Client: My target is a bacterial YgiT-type zinc finger protein. Where does my 66-residue minibinder sit on it?

Target: MKKKQYGKLPPRYRFVLNPYEDVRFSSCPNCNRKTRLRKVPLLIHVDPMNPVALNKSCRYCPDCDLLIVHQDELEAQLAALFSTHKPEVVGNDYLVIGTLDRADWQRGRKTPFAAGKLLDILHDFKEVVKIEVDRGGWRPNE

Starting binder: NDEELIRQGKKVLFYIVDEGEKNFKLKEVSAEIIEQLVEEAKKALVERYDFTEEELAQVMRRNSPQ

Modelled complex:
Amino acid sequence: MKKKQYGKLPPRYRFVLNPYEDVRFSSCPNCNRKTRLRKVPLLIHVDPMNPVALNKSCRYCPDCDLLIVHQDELEAQLAALFSTHKPEVVGNDYLVIGTLDRADWQRGRKTPFAAGKLLDILHDFKEVVKIEVDRGGWRPNE
Amino acid sequence: NDEELIRQGKKVLFYIVDEGEKNFKLKEVSAEIIEQLVEEAKKALVERYDFTEEELAQVMRRNSPQ
């Protein structure tokens, strides 16, 4: 059965939001090989209607195609973004929806978006996984 | 035009920002498209990735103290 894809670009990255401030994953939680820094534009929605394309340094495991974003770092960036412009949304719920290619993100900074163009440049995630840091374990979705 | 569409709730501001940037770019995007994306992303967490509703609520509320 084919799953519906909401972004028009092919899915890219398995994704995990790391809730643990004392774990940085210099090693991949799935395969235990080294991760790398990779700067990736993230499409984020901050309640109630505040979409954000944030080009963020993430940990990346090329062997697992796993993109790891640290929750504490992301929340600090969102707080910094909104603290002067829209302080009322600081601390609101948010969701990381997918990624953009860097070229599209850069172009979007220069050129007005036409209606509907956002979906044309959006990669869904291949998979969104959960982490439980217990007994050295990454826990797959279930 | 665009200012009027924002007042009518047809468009929303879209924040395009580099990590650590103090100056960001504001663009506009369809409110309907954003609503659809958020709804589909939440459904995908539950249906495709096996998040429970409790786990989804945890992800959606972690910035709010309880």

Consultant: The binder's first strand pairs with an exposed target strand, while its second helix lies across a neighbouring, largely hydrophobic surface. All structures and binding effects discussed here are computed, not measured. Each variant is compared with the parent sequence, meaning the best design so far.

Client: What does E40R do in the second helix?

Consultant: Binder Glu40 forms a salt bridge with target Lys4 and rests against Tyr6. The charge reversal is predicted to be harmless, but no improvement, so the parent sequence stays. Arginine loses the bridge and keeps the Tyr6 contact, suggesting that this charge pair contributes little.

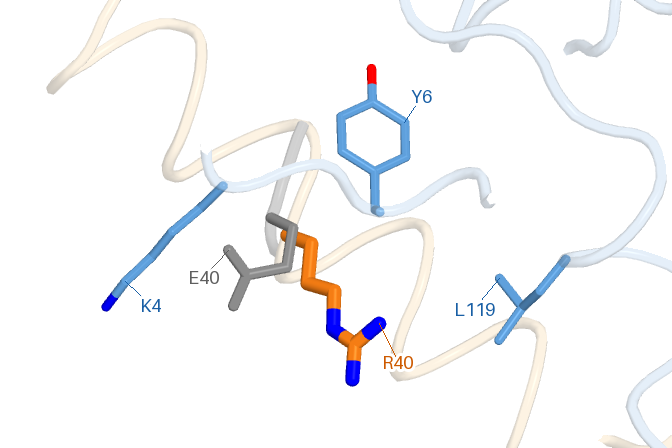
E40R beside target Lys4, Tyr6 and Leu119, with the old side chain gray, the new one orange and target residues blue. Each close-up shows one of several predicted models, with close polar atoms joined by dashes; the description keeps to bonds found in a majority of the models.

Client: And D18T/M60R?

Consultant: Asp18, on the binder's first strand, pairs with target Lys39, hydrogen-bonds to Asn55 and touches Trp105. Met60, in the third helix, meets target Asp93. Predicted binding is about the same, and neither edit is kept. Threonine gives up the salt bridge but still reaches Trp105 and bonds to the Asn55 backbone, while arginine adds target Leu95. Gains and losses may balance.

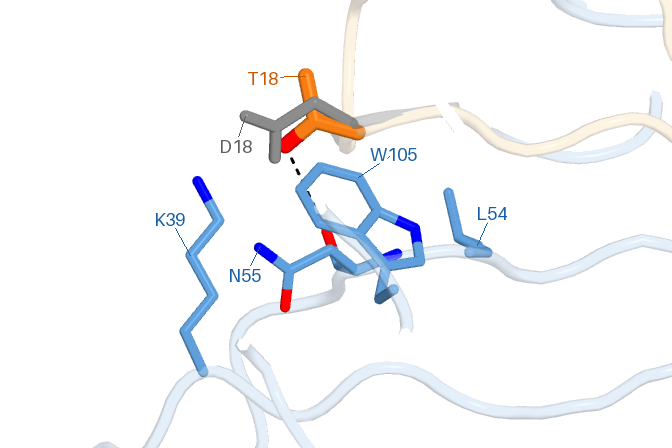
D18T with target Lys39, Asn55 and Trp105.

Client: What about V17Y/E19N?

Consultant: Binder Val17 makes backbone hydrogen bonds with target Ala53 and Asn55 and nestles against Leu54 and Leu81. Binder Glu19 continues the pairing and forms a salt bridge with target Lys56. This variant is a far poorer predicted binder, with no reliable placement on the target. Tyrosine may crowd the valine's space, or the glutamate may be missed; the two effects cannot be separated.

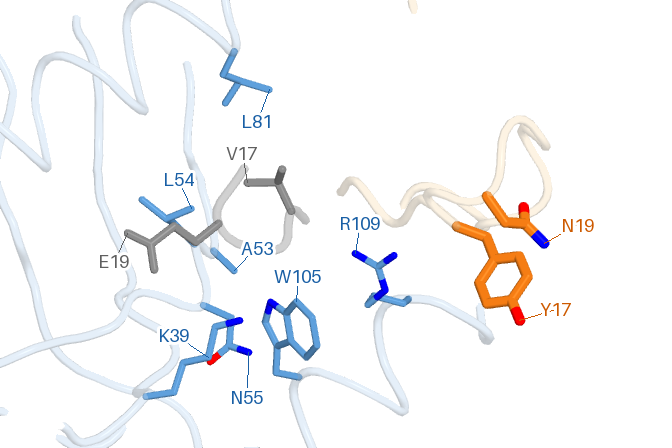
V17Y/E19N laid onto the parent's pose, near target Ala53, Leu54, Asn55 and Leu81.

Client: How does E47A fare?

Consultant: Glu47, in the binder's second helix, only grazes target Lys3. The edit is expected to hurt. Alanine has no lasting target contact, and elsewhere binder Tyr49 gains hydrogen bonds while binder Met60 leaves target Asp93. These shifts do not readily explain the decline.

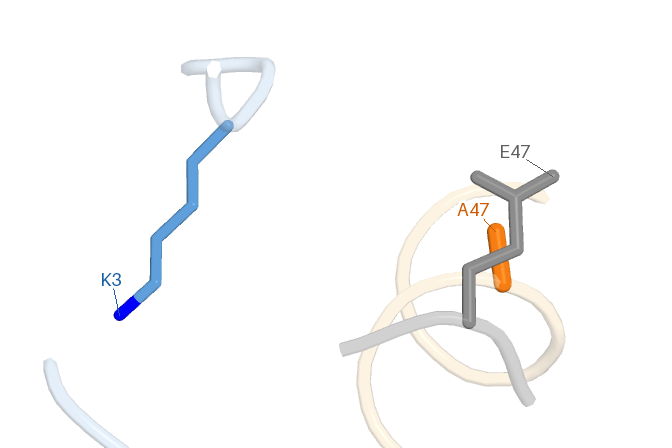
E47A beside target Lys3.

Client: What happens with F14L?

Consultant: Phe14, on the binder's first strand, sits among target Leu43, Pro51, Val52, Ala53, Phe113 and Leu118. Leucine is predicted to improve binding, and F14L enters the parent sequence. It retains only Pro51, Val52 and Phe113, and binder Ile16 loses a hydrogen bond to target Arg109. The contacts alone do not explain the gain, though a smaller hydrophobic side chain may fit with less strain.

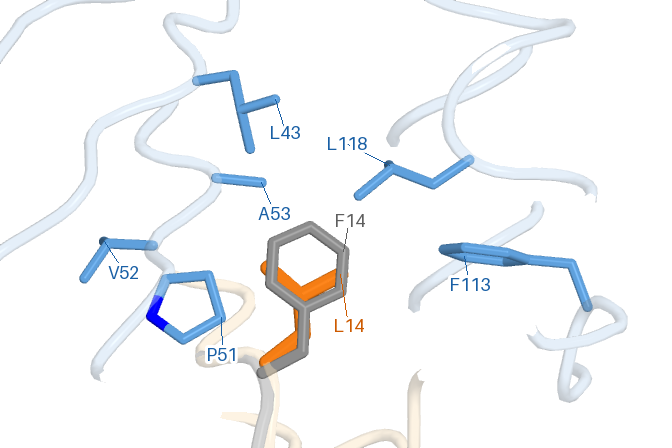
F14L among target Leu43, Pro51, Val52, Phe113 and Leu118.

Client: And V12L/E21K?

Consultant: Binder Val12 lies against target Met49 and Pro51, while Glu21, in the loop after the first strand, now just brushes target Arg109. The pair is predicted to be harmless and is not carried forward. Leucine keeps only Met49, and lysine finds no steady partner, so both positions seem to allow some variation.

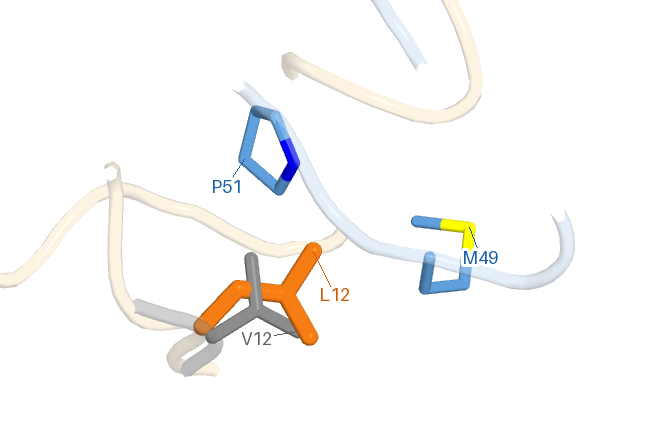
V12L beside target Met49 and Pro51.

Client: What does L37W do?

Consultant: Leu37 reaches from the binder's second helix into a hydrophobic patch of target Tyr6, Ile97, Leu119 and Leu122. Tryptophan is expected to reduce affinity sharply. No dependable bound arrangement emerges, plausibly because the bulky indole cannot fit where leucine does.

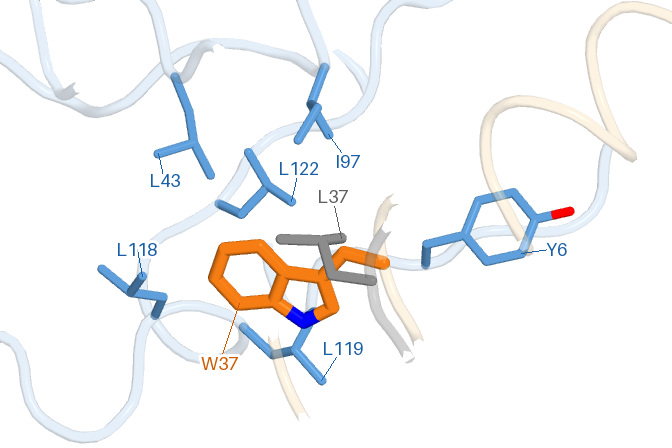
L37W among target Tyr6, Ile97, Leu119 and Leu122.

Client: How about V12E/Y15V?

Consultant: Binder Val12 covers target Met49 and Pro51. Binder Tyr15 pairs its backbone with target Pro51 and Ala53 and contacts Val52, Leu81 and Phe82. Together the edits are predicted to be very harmful, leaving the binder's position uncertain. Valine may be too short to replace the ring, and glutamate brings charge to a nonpolar spot. Either could be responsible.

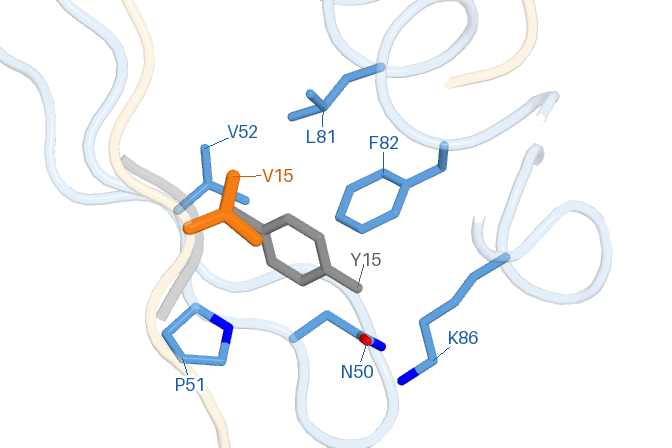
Y15V with target Pro51, Val52, Leu81 and Phe82.

Client: And L13P, on the same strand?

Consultant: Binder Leu13 has only glancing contact with target Pro51. The edit is predicted to impair binding. Proline keeps that faint contact, and binder Ile16 even regains its bond to target Arg109. The cost may lie in the backbone, since proline lacks an amide hydrogen and generally suits strands poorly.

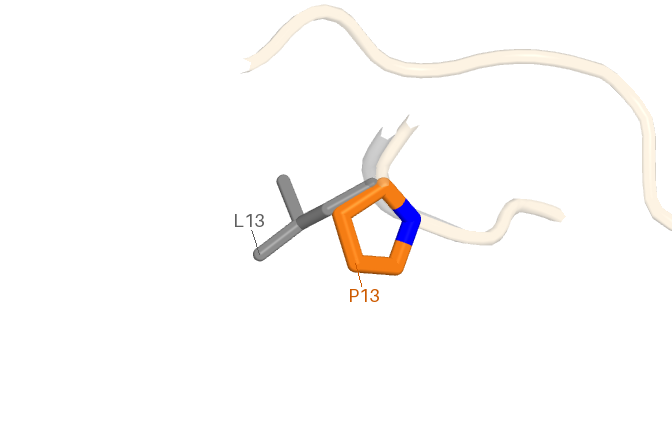
L13P, with no target residue close enough to be drawn.

Client: What about A44L/E47K?

Consultant: In the binder's second helix, Ala44 scarcely reaches target Tyr6, and Glu47 now has no steady partner. This variant is a poorer predicted binder, although its contacts are essentially unchanged. Since E47A also fares worse, the glutamate may support the helix or favorable long-range electrostatics, but the leucine could contribute too.

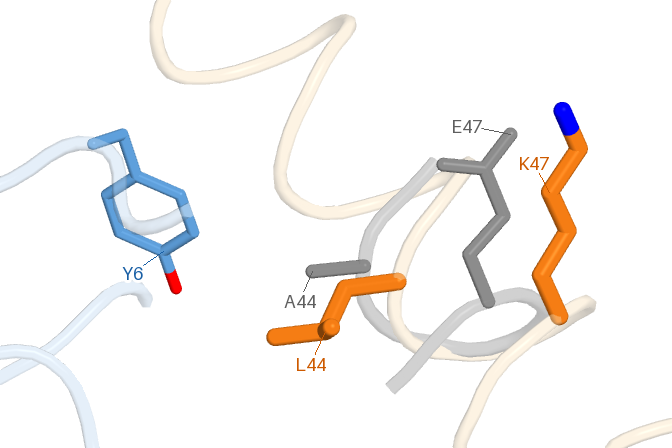
A44L/E47K near target Tyr6.

Client: What does F24P do?

Consultant: Phe24, in the loop between the binder's strands, leans on target Leu81 and His85. Proline is expected to enhance affinity, and F24P joins F14L in the parent sequence. Both contacts persist, and the backbones of binder Ile16 and Glu47 gain hydrogen bonds to target Arg109 and Lys3, respectively. Proline's rigidity may hold this loop in a suitable shape.

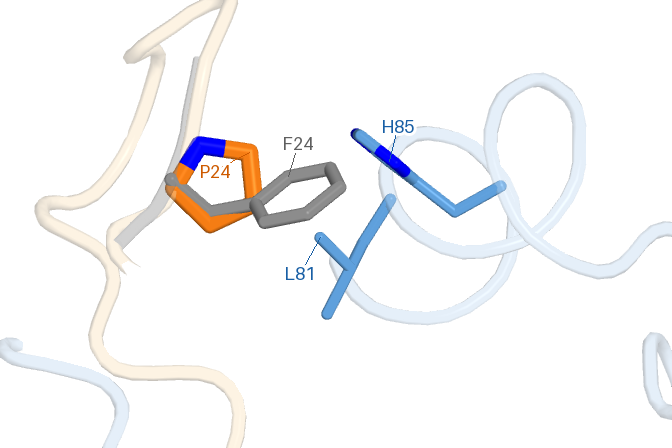
F24P beside target Leu81 and His85.

Client: And K25T/V59Y?

Consultant: Lys25, on the binder's second strand, lies against target Arg109, while Val59, in its third helix, skims target Tyr94 and Leu95. The pair is predicted to be helpful, and both edits are carried forward. Threonine keeps the Arg109 contact, and tyrosine lightly meets target Phe15, Leu17, Leu95 and Val128. Binder Ser64 gains a hydrogen bond to target Asp93, while the bonds that came with F24P disappear. Removing a positive charge beside arginine may help, as may covering more hydrophobic surface, but neither edit is assessed alone.

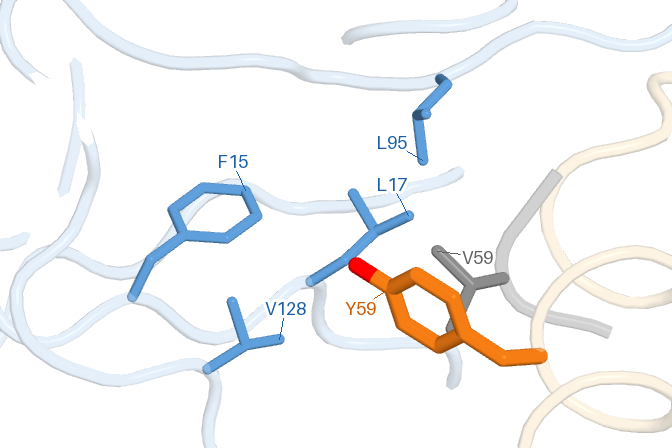
V59Y with target Phe15, Leu17, Leu95 and Val128.

Client: How does E19F/F51Y fare?

Consultant: Binder Glu19 bonds with target Asn55, Lys56 and Ser57, and binder Phe51, in the loop between helices, contacts target Val128 and Lys130. This variant is expected to hurt greatly, and its placement cannot be trusted. Like V17Y/E19N, it removes Glu19, which hints that this polar network matters, though each case includes another edit.

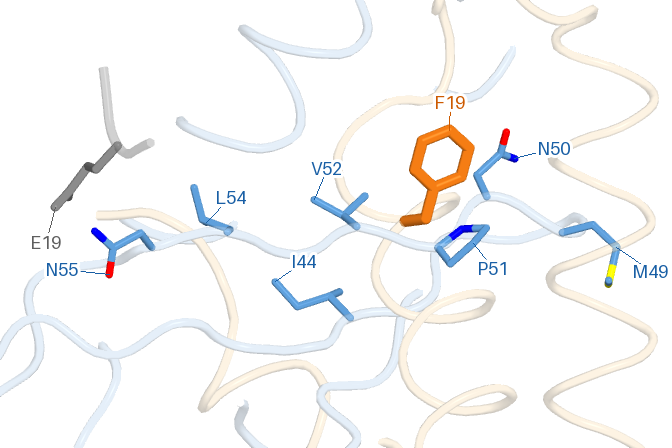
E19F, with the variant laid onto the parent's pose, near target Met49, Pro51, Val52 and Asn55.

Client: What about D50G?

Consultant: Asp50, in the loop after the binder's second helix, has no persistent target contact in the parent sequence. The edit is predicted to be harmless and is not adopted. Glycine brushes target Asn141 and Glu142, binder Arg62 gains target Leu17, and binder Ser64 loses its bond. The aspartate appears dispensable.

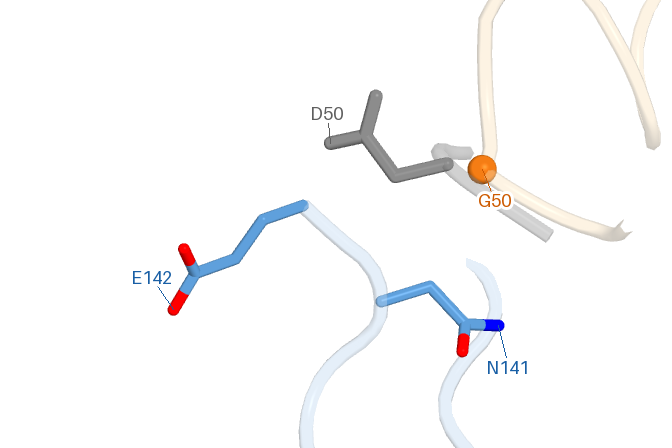
D50G near target Asn141 and Glu142.

Client: And V38Y?

Consultant: Val38, in the binder's second helix, touches target His45. Expected affinity hardly moves, so valine stays. Tyrosine keeps His45 and adds target Leu95, while the bond from binder Ser64 again drops out. There seems to be room for a ring here, but little reward.

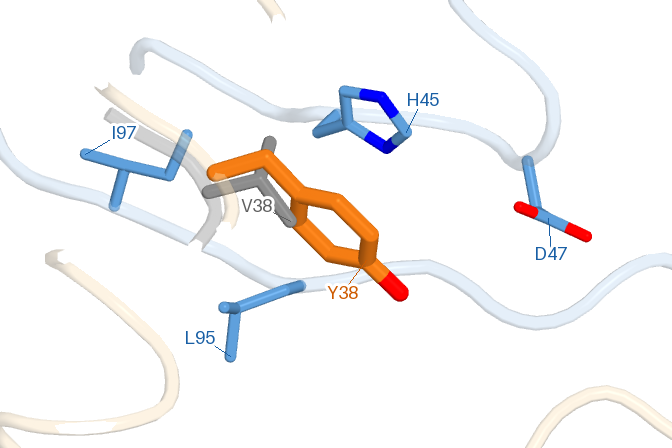
V38Y with target His45, Asp47, Leu95 and Ile97.

Client: What happens with G20N/R61M?

Consultant: The backbone of binder loop residue Gly20 hydrogen-bonds to target Gln77, while Arg61, in the third helix, has no stable partner. The pair is predicted to be neutral and is left out. Asparagine grazes target Lys39, and methionine grazes target Asp93. Binder Glu19 trades its salt bridge for contacts with target Lys39 and Ser57 and escapes the like charge of target Glu73, so the changes may offset one another.

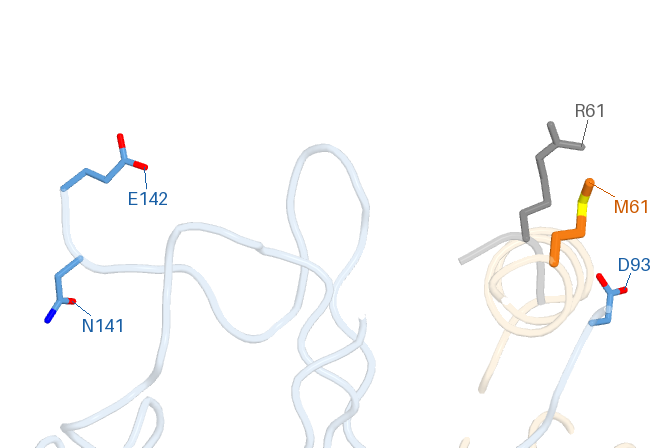
R61M near target Asp93, Asn141 and Glu142.

Client: And N63I?

Consultant: Asn63, in the binder's third helix, touches target Tyr94 and hydrogen-bonds to its backbone. The variant is neither a better nor a poorer predicted binder, so the parent sequence stands. Isoleucine contacts target Val46, Leu78, Ala79 and Tyr94, with backbone bonds to Gly91 and Asn92. Binder Glu35 and Ser64 lose contacts, so the interface may simply be rearranging.

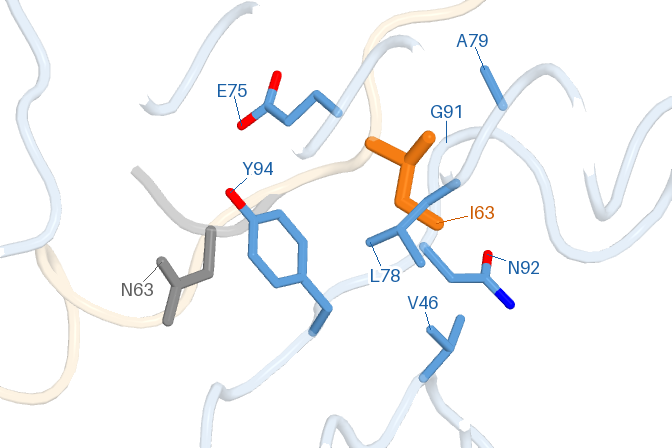
N63I, with the parent laid onto the new pose, among target Val46, Leu78, Ala79 and Tyr94.

Client: Which design is best overall?

Consultant: The one carrying F14L/F24P/K25T/V59Y. It is a far better predicted binder than the start, with a confidently modelled interface.

Final binder: NDEELIRQGKKVLLYIVDEGEKNPTLKEVSAEIIEQLVEEAKKALVERYDFTEEELAQYMRRNSPQ

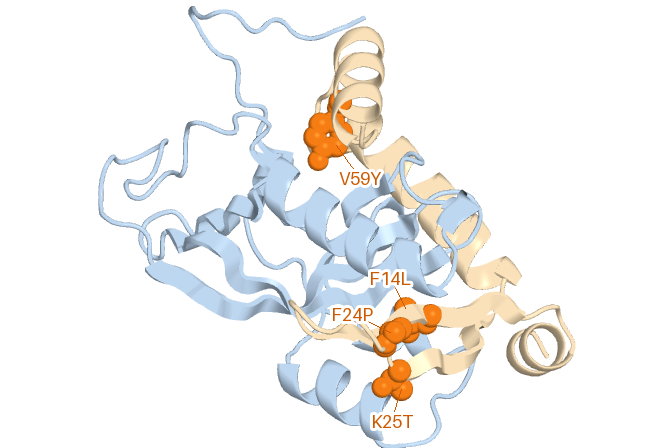
The whole final complex, with the target pale blue, the binder pale orange and side chains that differ from the start as orange spheres.

Client: So what does this target want from a binder?

Consultant: The predictions favor a strand paired with target Pro51, Ala53 and Asn55. Along it, binder position 14 does better with leucine than phenylalanine. Aromatic Tyr15, compact Val17 and acidic Glu19 look worth preserving, though that evidence comes from paired edits. In the second helix, binder Leu37 supplies a medium-sized hydrophobic side chain for the patch around target Ile97 and Leu119.

Around that core, they favor proline at binder loop position 24, Thr25 together with Tyr59, and retaining Glu47. Extra contacts at binder positions 38 and 63 bring no predicted gain. They argue against proline at strand position 13, a bulky ring at 37, and combined edits that markedly change the size or charge of the strand's hydrophobic contacts.